Student: The target is the TrpR-like protein YerC/YecD from Bacillota: MMQKSNREYMELYHAILSLQTEEECSAFLDDLFTIAELKAAAQRIKVARLLYTGSTCNAAAKETGASTATVSRVNKCLNYGPGGYRTVLDRMLEVPQQNEAESEE

The starting design is a minibinder of 89 residues: SEEEAEMKGLSPPEQTGFRFYLRILRFIRYAVSQGNLEKALEIAENGVINLSNMAKEEPDAAPAIQVKIDKFKKIAARLRRKLAEARAQ

Predicted starting complex, target first:
């Protein structure tokens, strides 16, 4: 589903994709977001990482301080959303992607 | 291979559960490879909880998800036995 007016946000997507360094990310995100918005986004990434690696919702809430509502929402996005968290976390975490099924052949 | 063939014909929520299972299994195996059986057990037990919640949210996929829940339960039982043996010396 295109959904949230994907075409409406194209300029934002292009701006994000232009970023090349942590310094550029910091500067752009500090300009774009309020402090509260950035803290919330950072917290959601921590929650997503914990759930992605197998933590329960309760454990993720305890470790990050996120509300149960926030953790539940991130969990639904991770499991049933369009794959944005999974794509990013697959790349950030360098999880062994070894093919246990293929290794049994 | 077998896991890829198993995904064929699954509905989207069944595929979601199966991908979750495969991802968590990799983390379990990694923890075991590092000698951290306590972490491996924790991950397996959390996998049971997380898949059980998915089954409640997606009733039509629950029978397929239950198969993976049962696999994590067997893994957890095996890890508990290994830990009990190690602690007993």
């Amino acid at each position: 589903m295109m959904q949230k007016s994907n075409r409406e946000y194209m300029e934002l997507y292009h701006a994000i994709l232009s970023l090349q360094t942590e310094e550029e990310c910091s500067a752009f995100l500090d300009d774009l977001f309020t402090i509260a918005e950035l803290k919330a986004a950072a917290q959601r990434i921590k929650v997503a990482r914990l759930l992605y690696t197998g933590s329960t919702c309760n454990a993720a809430a305890k470790e990050t301080g996120a509300s149960t509502a926030t953790v539940s929402r991130v969990n639904k996005c991770l499991n049933y959303g369009p794959g944005g968290y999974r794509t990013v976390l697959d790349r950030m975490l360098e999880v062994p992607q070894q093919n246990e099924a293929e290794s049994e052949e | 291979s077998e896991e890829e063939a198993e995904m064929k014909g699954l509905s989207p929520p069944e595929q979601t559960g199966f991908r979750f299972y495969l991802r968590i299994l990799r983390f379990i195996r990694y923890a075991v490879s590092q000698g951290n059986l306590e972490k491996a057990l924790e991950i397996a037990e959390n996998g049971v909880i997380n898949l059980s919640n998915m089954a409640k949210e997606e009733p039509d996929a629950a029978p397929a998800i239950q198969v993976k829940i049962d696999k994590f339960k067997k893994i957890a039982a095996r890890l508990r036995r290994k830990l009990a043996e190690a602690r007993a010396q």

How does it sit on the target?

Tutor: Every structure and binding outcome here comes from computation, not experiment. The binder mainly uses its second and third helices. Helix 2 lies against the target's Tyr52, Thr53, Asn79 and Tyr80 and reaches its C-terminal tail. On helix 3, Asn46 and Ile49 rest on target loop residue Thr56, while Asn50 hydrogen-bonds to the backbone of the target's Ser55. Each mutant is compared with the template, meaning the best design so far.

Student: Binder Phe27, on helix 2, rests against the target's Tyr52, Thr53 and Val95. Phe27Asp: keep or toss?

Tutor: Toss; predicted binding worsens greatly. The mutant has no reliable placement on the target. Aspartate probably fails because it puts a small, charged group where a broad ring covers nonpolar surface.

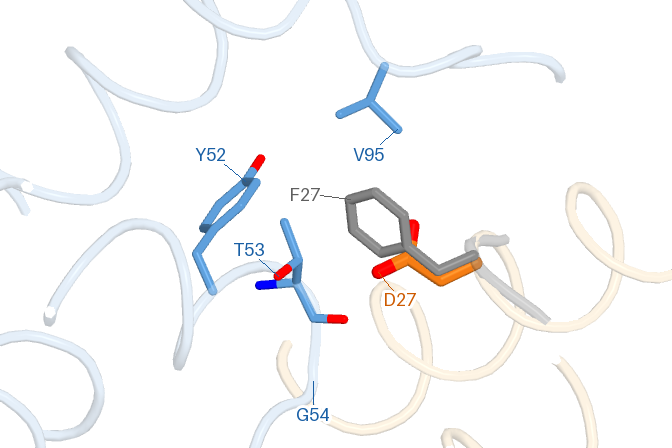
Phe27Asp, with the old side chain in gray, the new one in orange, and target residues Tyr52, Thr53, Gly54 and Val95 in blue. These views use one predicted model apiece and draw its polar contacts as dashes; some don't hold up in repeat predictions, and the text doesn't count them.

Student: Glu57, on binder helix 3, grazes the target's Tyr80. What is the verdict on Glu57Lys: tighter, looser or the same?

Tutor: About the same, by prediction. The lysine finds no lasting partner, while binder Arg26 settles against target Gln98. Charge at position 57 seems to matter little.

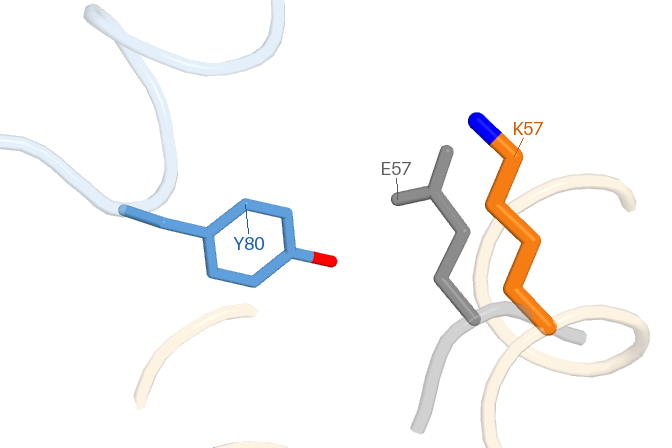
Glu57Lys beside target Tyr80.

Student: Tyr30, on binder helix 2, just reaches the target's Pro96. Does Tyr30Phe weaken the interaction?

Tutor: No, the modelled interaction is essentially unaffected. Phenylalanine lies against Pro96, and binder Arg19 comes near the target's similarly charged Arg86. The hydroxyl appears dispensable.

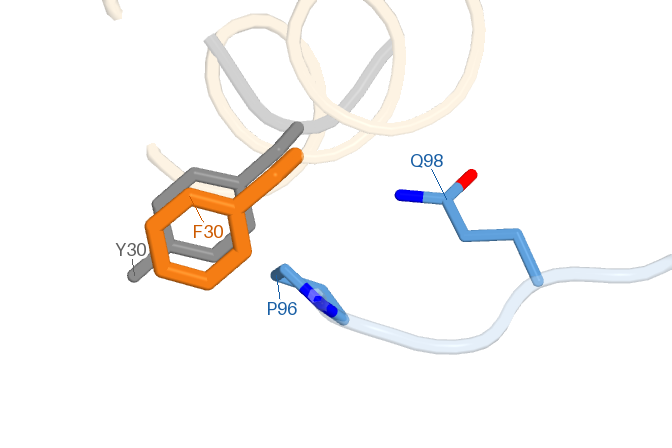
Tyr30Phe with target Pro96 and Gln98.

Student: Arg23, on binder helix 2, leans on the target's Tyr52 and hydrogen-bonds to its backbone. Is it true that Arg23Met leaves binding unaffected?

Tutor: No, predicted binding drops sharply, and no convincing complex forms. Methionine is long and flexible like arginine, but its side chain cannot donate a hydrogen bond. Losing that bond, along with the charge, is the likely cost.

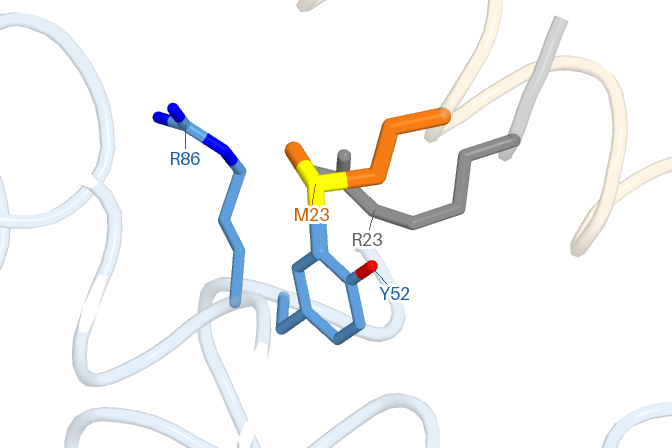
Arg23Met with target Tyr52 and Arg86.

Student: Glu4, on binder helix 1, sits near another negative charge, the target's Glu102. What is the expected outcome of Glu4Asp?

Tutor: Probably unchanged binding. The shorter aspartate makes no consistent contact, and binder Arg29 now meets Glu102. Any repulsion from that stretch of tail is presumably too weak to matter.

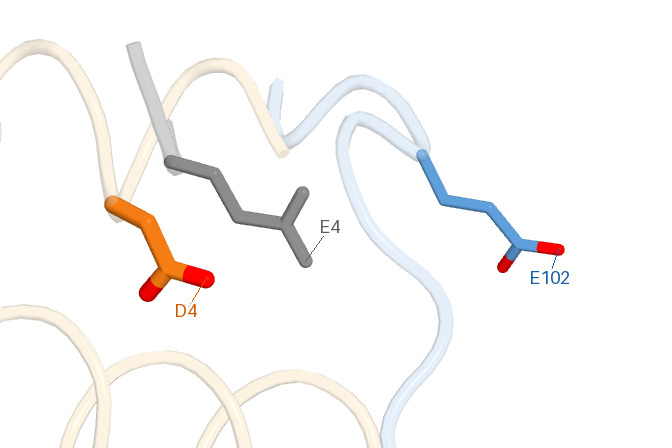
Glu4Asp with target Glu102.

Student: Arg26, on binder helix 2, brushes the target's Pro96, Gln97 and Gln98. How does Arg26Thr look?

Tutor: Unremarkable, with computed binding unchanged. Threonine sits against target Val95, and binder Arg19 lies against target Arg86 despite their matching charges. This looks like an even trade of peripheral contacts.

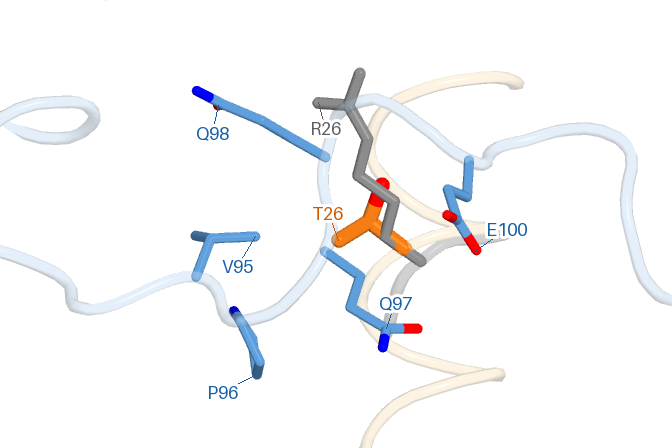
Arg26Thr with target Val95, Pro96, Gln97, Gln98 and Glu100.

Student: Glu58, in a binder loop, lightly touches the target's Tyr80. Keep or toss Glu58Tyr?

Tutor: Either, since predicted binding is unaffected, so the template stays. The new ring rests on Tyr80, but perhaps this edge is too exposed for the contact to add much.

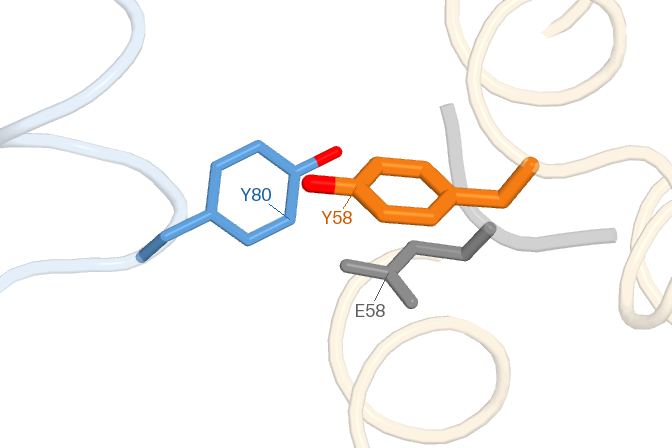
Glu58Tyr beside target Tyr80.

Student: And Glu58Asp, which shortens that same glutamate near Tyr80: tighter, looser or the same?

Tutor: The same, as modelled. Aspartate hydrogen-bonds to the target's Tyr80, and binder Arg29 bonds to the backbone of target Ser103. Exposed hydrogen bonds compete with water, which may be why these bring no clear gain.

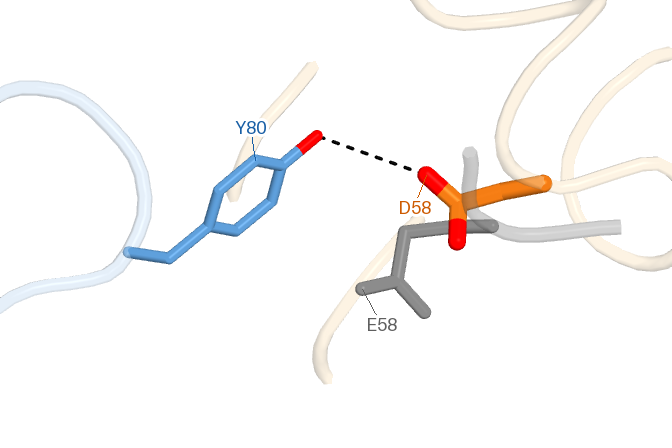
Glu58Asp beside target Tyr80.

Student: Back to binder Arg26 and its light contact with the target's Pro96 through Gln98. Does Arg26Ser weaken the interaction?

Tutor: No, it is predicted to hold about steady. The binder shifts, serine skims the target's Val95, Pro96 and Gln98, and binder Arg19 approaches target Arg86. With threonine also tolerated, position 26 seems to need neither length nor charge.

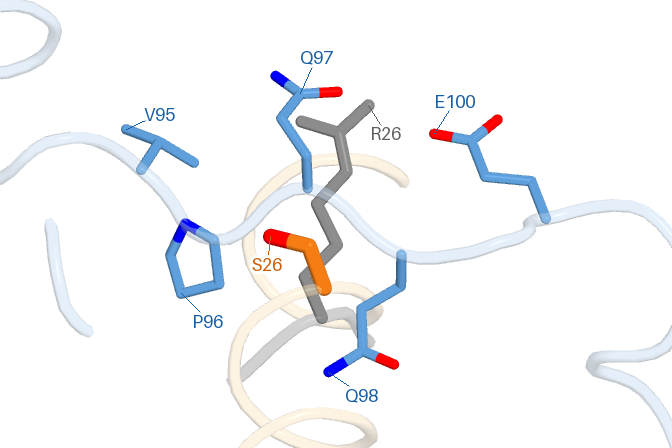
Arg26Ser with target Val95, Pro96, Gln97, Gln98 and Glu100.

Student: Arg23Tyr puts a ring in place of the binder arginine that lies on target Tyr52 and bonds to its backbone. Would that leave binding unaffected?

Tutor: No, computed binding falls steeply, leaving no trustworthy pose. Tyrosine can donate a hydrogen bond, but with different geometry and no positive charge. Taken with methionine, it suggests that bulk alone cannot replace this arginine.

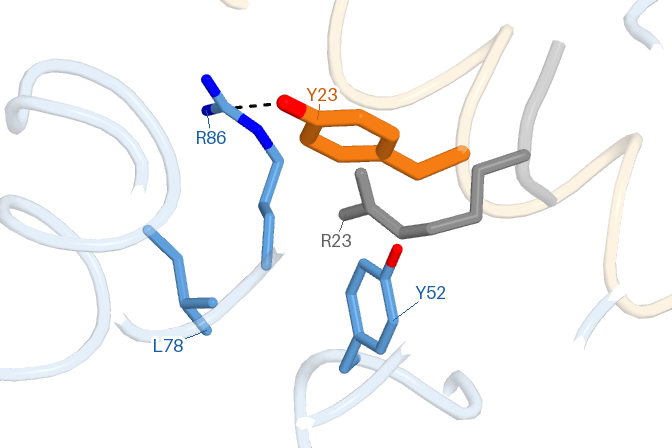
Arg23Tyr with target Tyr52, Leu78 and Arg86.

Student: Ser1, at the binder's N-terminus, has a glancing contact with the target's Glu102. What should we expect from Ser1Ala?

Tutor: Probably unchanged binding. Alanine has no stable contact, the pose moves, and binder Arg26 meets target Gln98. The chain end apparently contributes little.

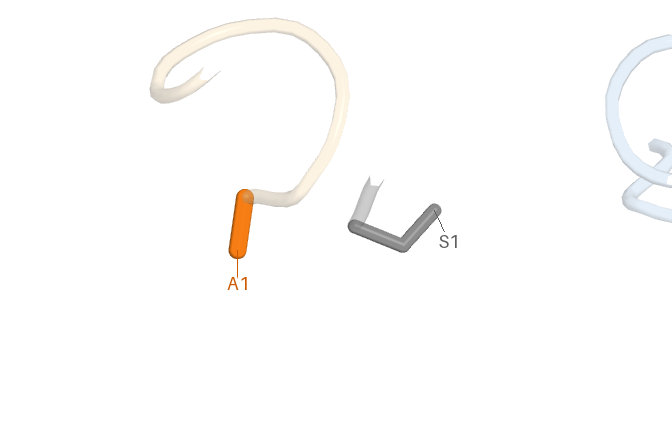
Ser1Ala, with no target residue close enough to be drawn.

Student: Met54, on binder helix 3, rests on the target's Asn79. How does Met54Phe look?

Tutor: Neutral, with predicted binding much as before. The binder repositions and the ring lies on target Tyr80. Binder Glu58 hydrogen-bonds to that tyrosine and binder Arg26 forms a salt bridge with target Asp90, but binder Thr16 loses its contact with Tyr80. The gains and losses may cancel.

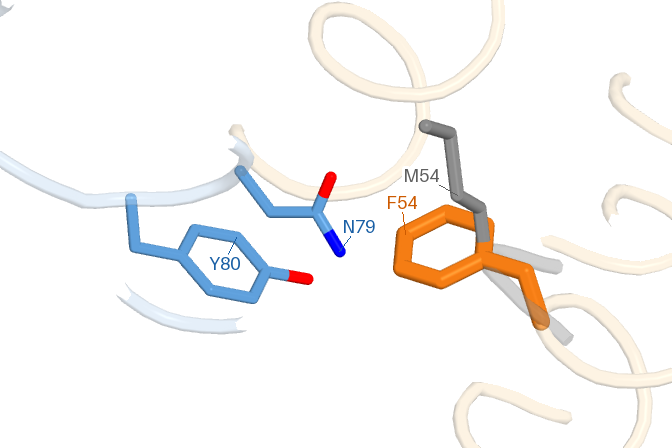
Met54Phe with target Asn79 and Tyr80.

Student: Ile43, on binder helix 3, has no regular contact with the target. Ile43Leu: keep or toss?

Tutor: Keep; predicted binding improves, and this mutant becomes the template. Leucine just reaches the target's Thr53, the pose adjusts, and binder Arg19 ends up near target Arg86. So faint a contact hardly explains the gain. Possibly leucine, which branches farther from the backbone and favors helices, lets the binder seat better.

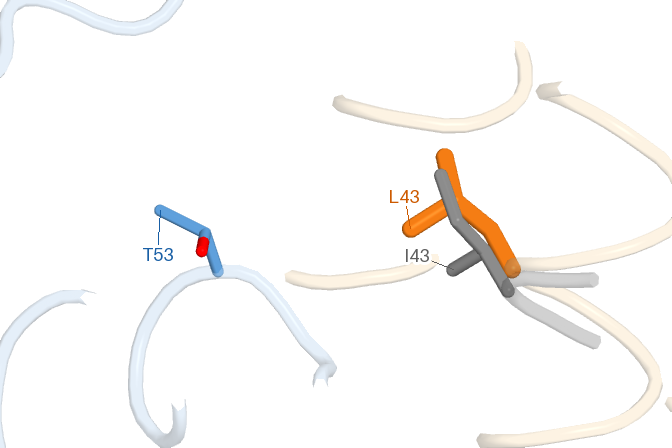
Ile43Leu beside target Thr53.

Student: Phe20, on binder helix 2, also lacks a steady partner on the target. Your verdict on Phe20Tyr?

Tutor: Tighter, by prediction, so it joins Leu43 in the template. Tyrosine grazes the target's Gly54. Binder Leu43 now sits against that glycine, and binder Asn46 hydrogen-bonds to its backbone. Glycine leaves its backbone accessible, and the added hydroxyl may suit that polar spot and help its neighbors close in.

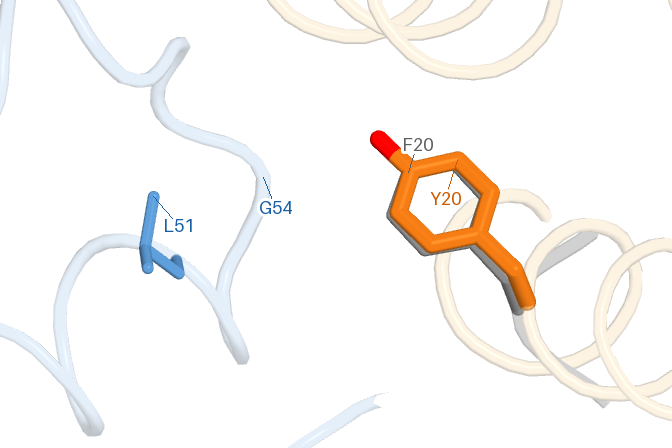
Phe20Tyr with target Leu51 and Gly54.

Student: In this template Arg19, on binder helix 2, is close to the target's Arg86, positive beside positive. Does Arg19Glu weaken the interaction?

Tutor: No, the computed interaction is essentially unaffected, and Arg19 stays. Glutamate only brushes Arg86 and forms no salt bridge. Solvent probably screens these charges enough that reversing one matters little.

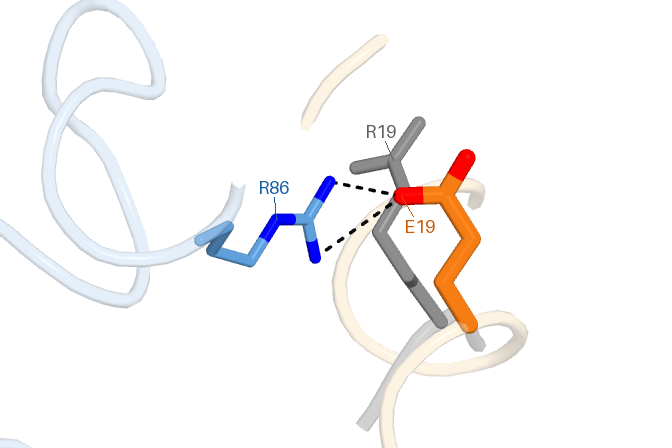
Arg19Glu beside target Arg86.

Student: Gly47, within binder helix 3, makes no sustained target contact. Is it true that Gly47Ala leaves binding unaffected?

Tutor: Yes, essentially so in the prediction, and the template is unchanged. Alanine has no target partner either, though binder Arg19 leans on target Arg86. Alanine generally stabilizes helices relative to glycine, but any such benefit does not show here.

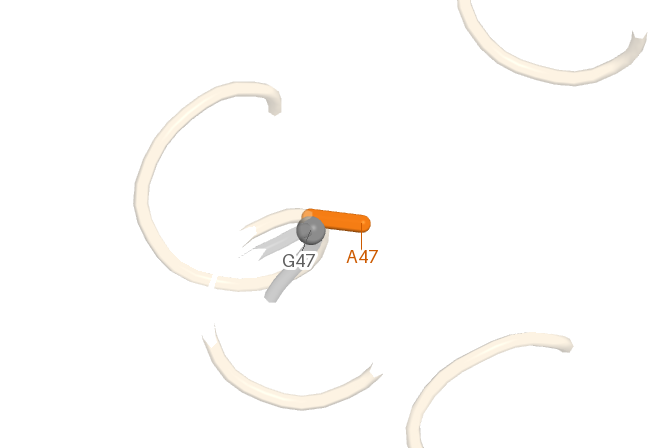
Gly47Ala, with no target residue close enough to be drawn.

Student: Binder Leu43 currently lies against the target's Gly54. What is the expected outcome of Leu43Ser?

Tutor: Probably much diminished binding, with no dependable docked arrangement, so leucine remains. Small, polar serine likely gives up hydrophobic packing, against the target or within the binder. Isoleucine supports a complex without steady target contact, which hints that this position also helps shape the binder.

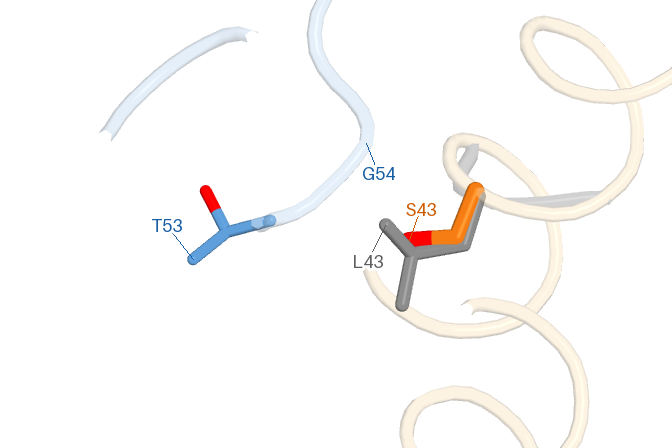
Leu43Ser with target Thr53 and Gly54.

Student: Thr16, on binder helix 2, touches the target's Asn79 and Tyr80 and, in this template, hydrogen-bonds to the Asn79 backbone. How does Thr16Ala look?

Tutor: Promising: modelled binding improves, and the mutation is carried forward. Alanine still rests on Tyr80. Binder Arg19 takes over the bond to the Asn79 backbone and lies along target Arg86, while binder Met54 gains contact with Tyr80. The smaller side chain plausibly makes room for these longer neighbors.

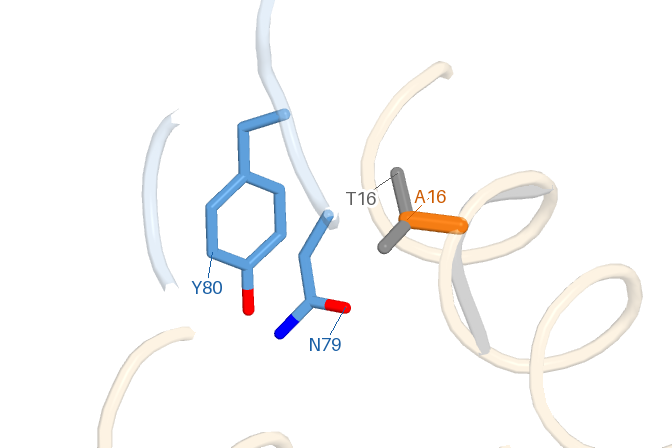
Thr16Ala with target Asn79 and Tyr80.

Student: Which design ranks best overall?

Tutor: The one combining Ile43Leu, Phe20Tyr and Thr16Ala, which is predicted to bind far better than the start: SEEEAEMKGLSPPEQAGFRYYLRILRFIRYAVSQGNLEKALELAENGVINLSNMAKEEPDAAPAIQVKIDKFKKIAARLRRKLAEARAQ

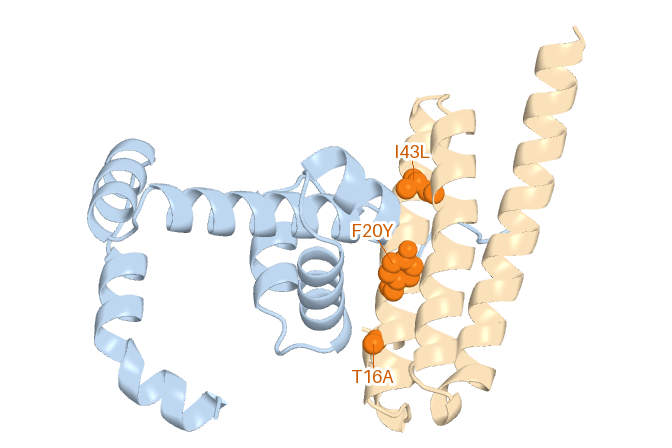
The whole final complex, with the target in pale blue, the binder in pale orange and the side chains that differ from the start as orange spheres.

Student: So what does this target want from a binder?

Tutor: The predictions favor a close fit around the target's Tyr52 through Thr56. On binder helix 2, that means arginine at 23 to bond to the Tyr52 backbone, a nonpolar ring such as phenylalanine at 27 to cover Tyr52 and Thr53, and tyrosine at 20 beside Gly54. On helix 3, they favor leucine at 43. Binder Asn46 and Asn50 bond to the target loop's backbone and Ile49 covers its Thr56, although no mutant tests those positions.

At the target's Asn79 and Tyr80, they favor a small residue, alanine, at binder position 16, with Arg19 reaching the backbone and a hydrophobic side chain at 54 alongside. Binder positions 1, 4, 26, 30, 47, 57 and 58 tolerate the substitutions tried, and extra contacts at the rim or with the target's tail bring no clear predicted gain. The changes to avoid are replacing Arg23 with uncharged bulk, putting an acid at 27, and making 43 small and polar.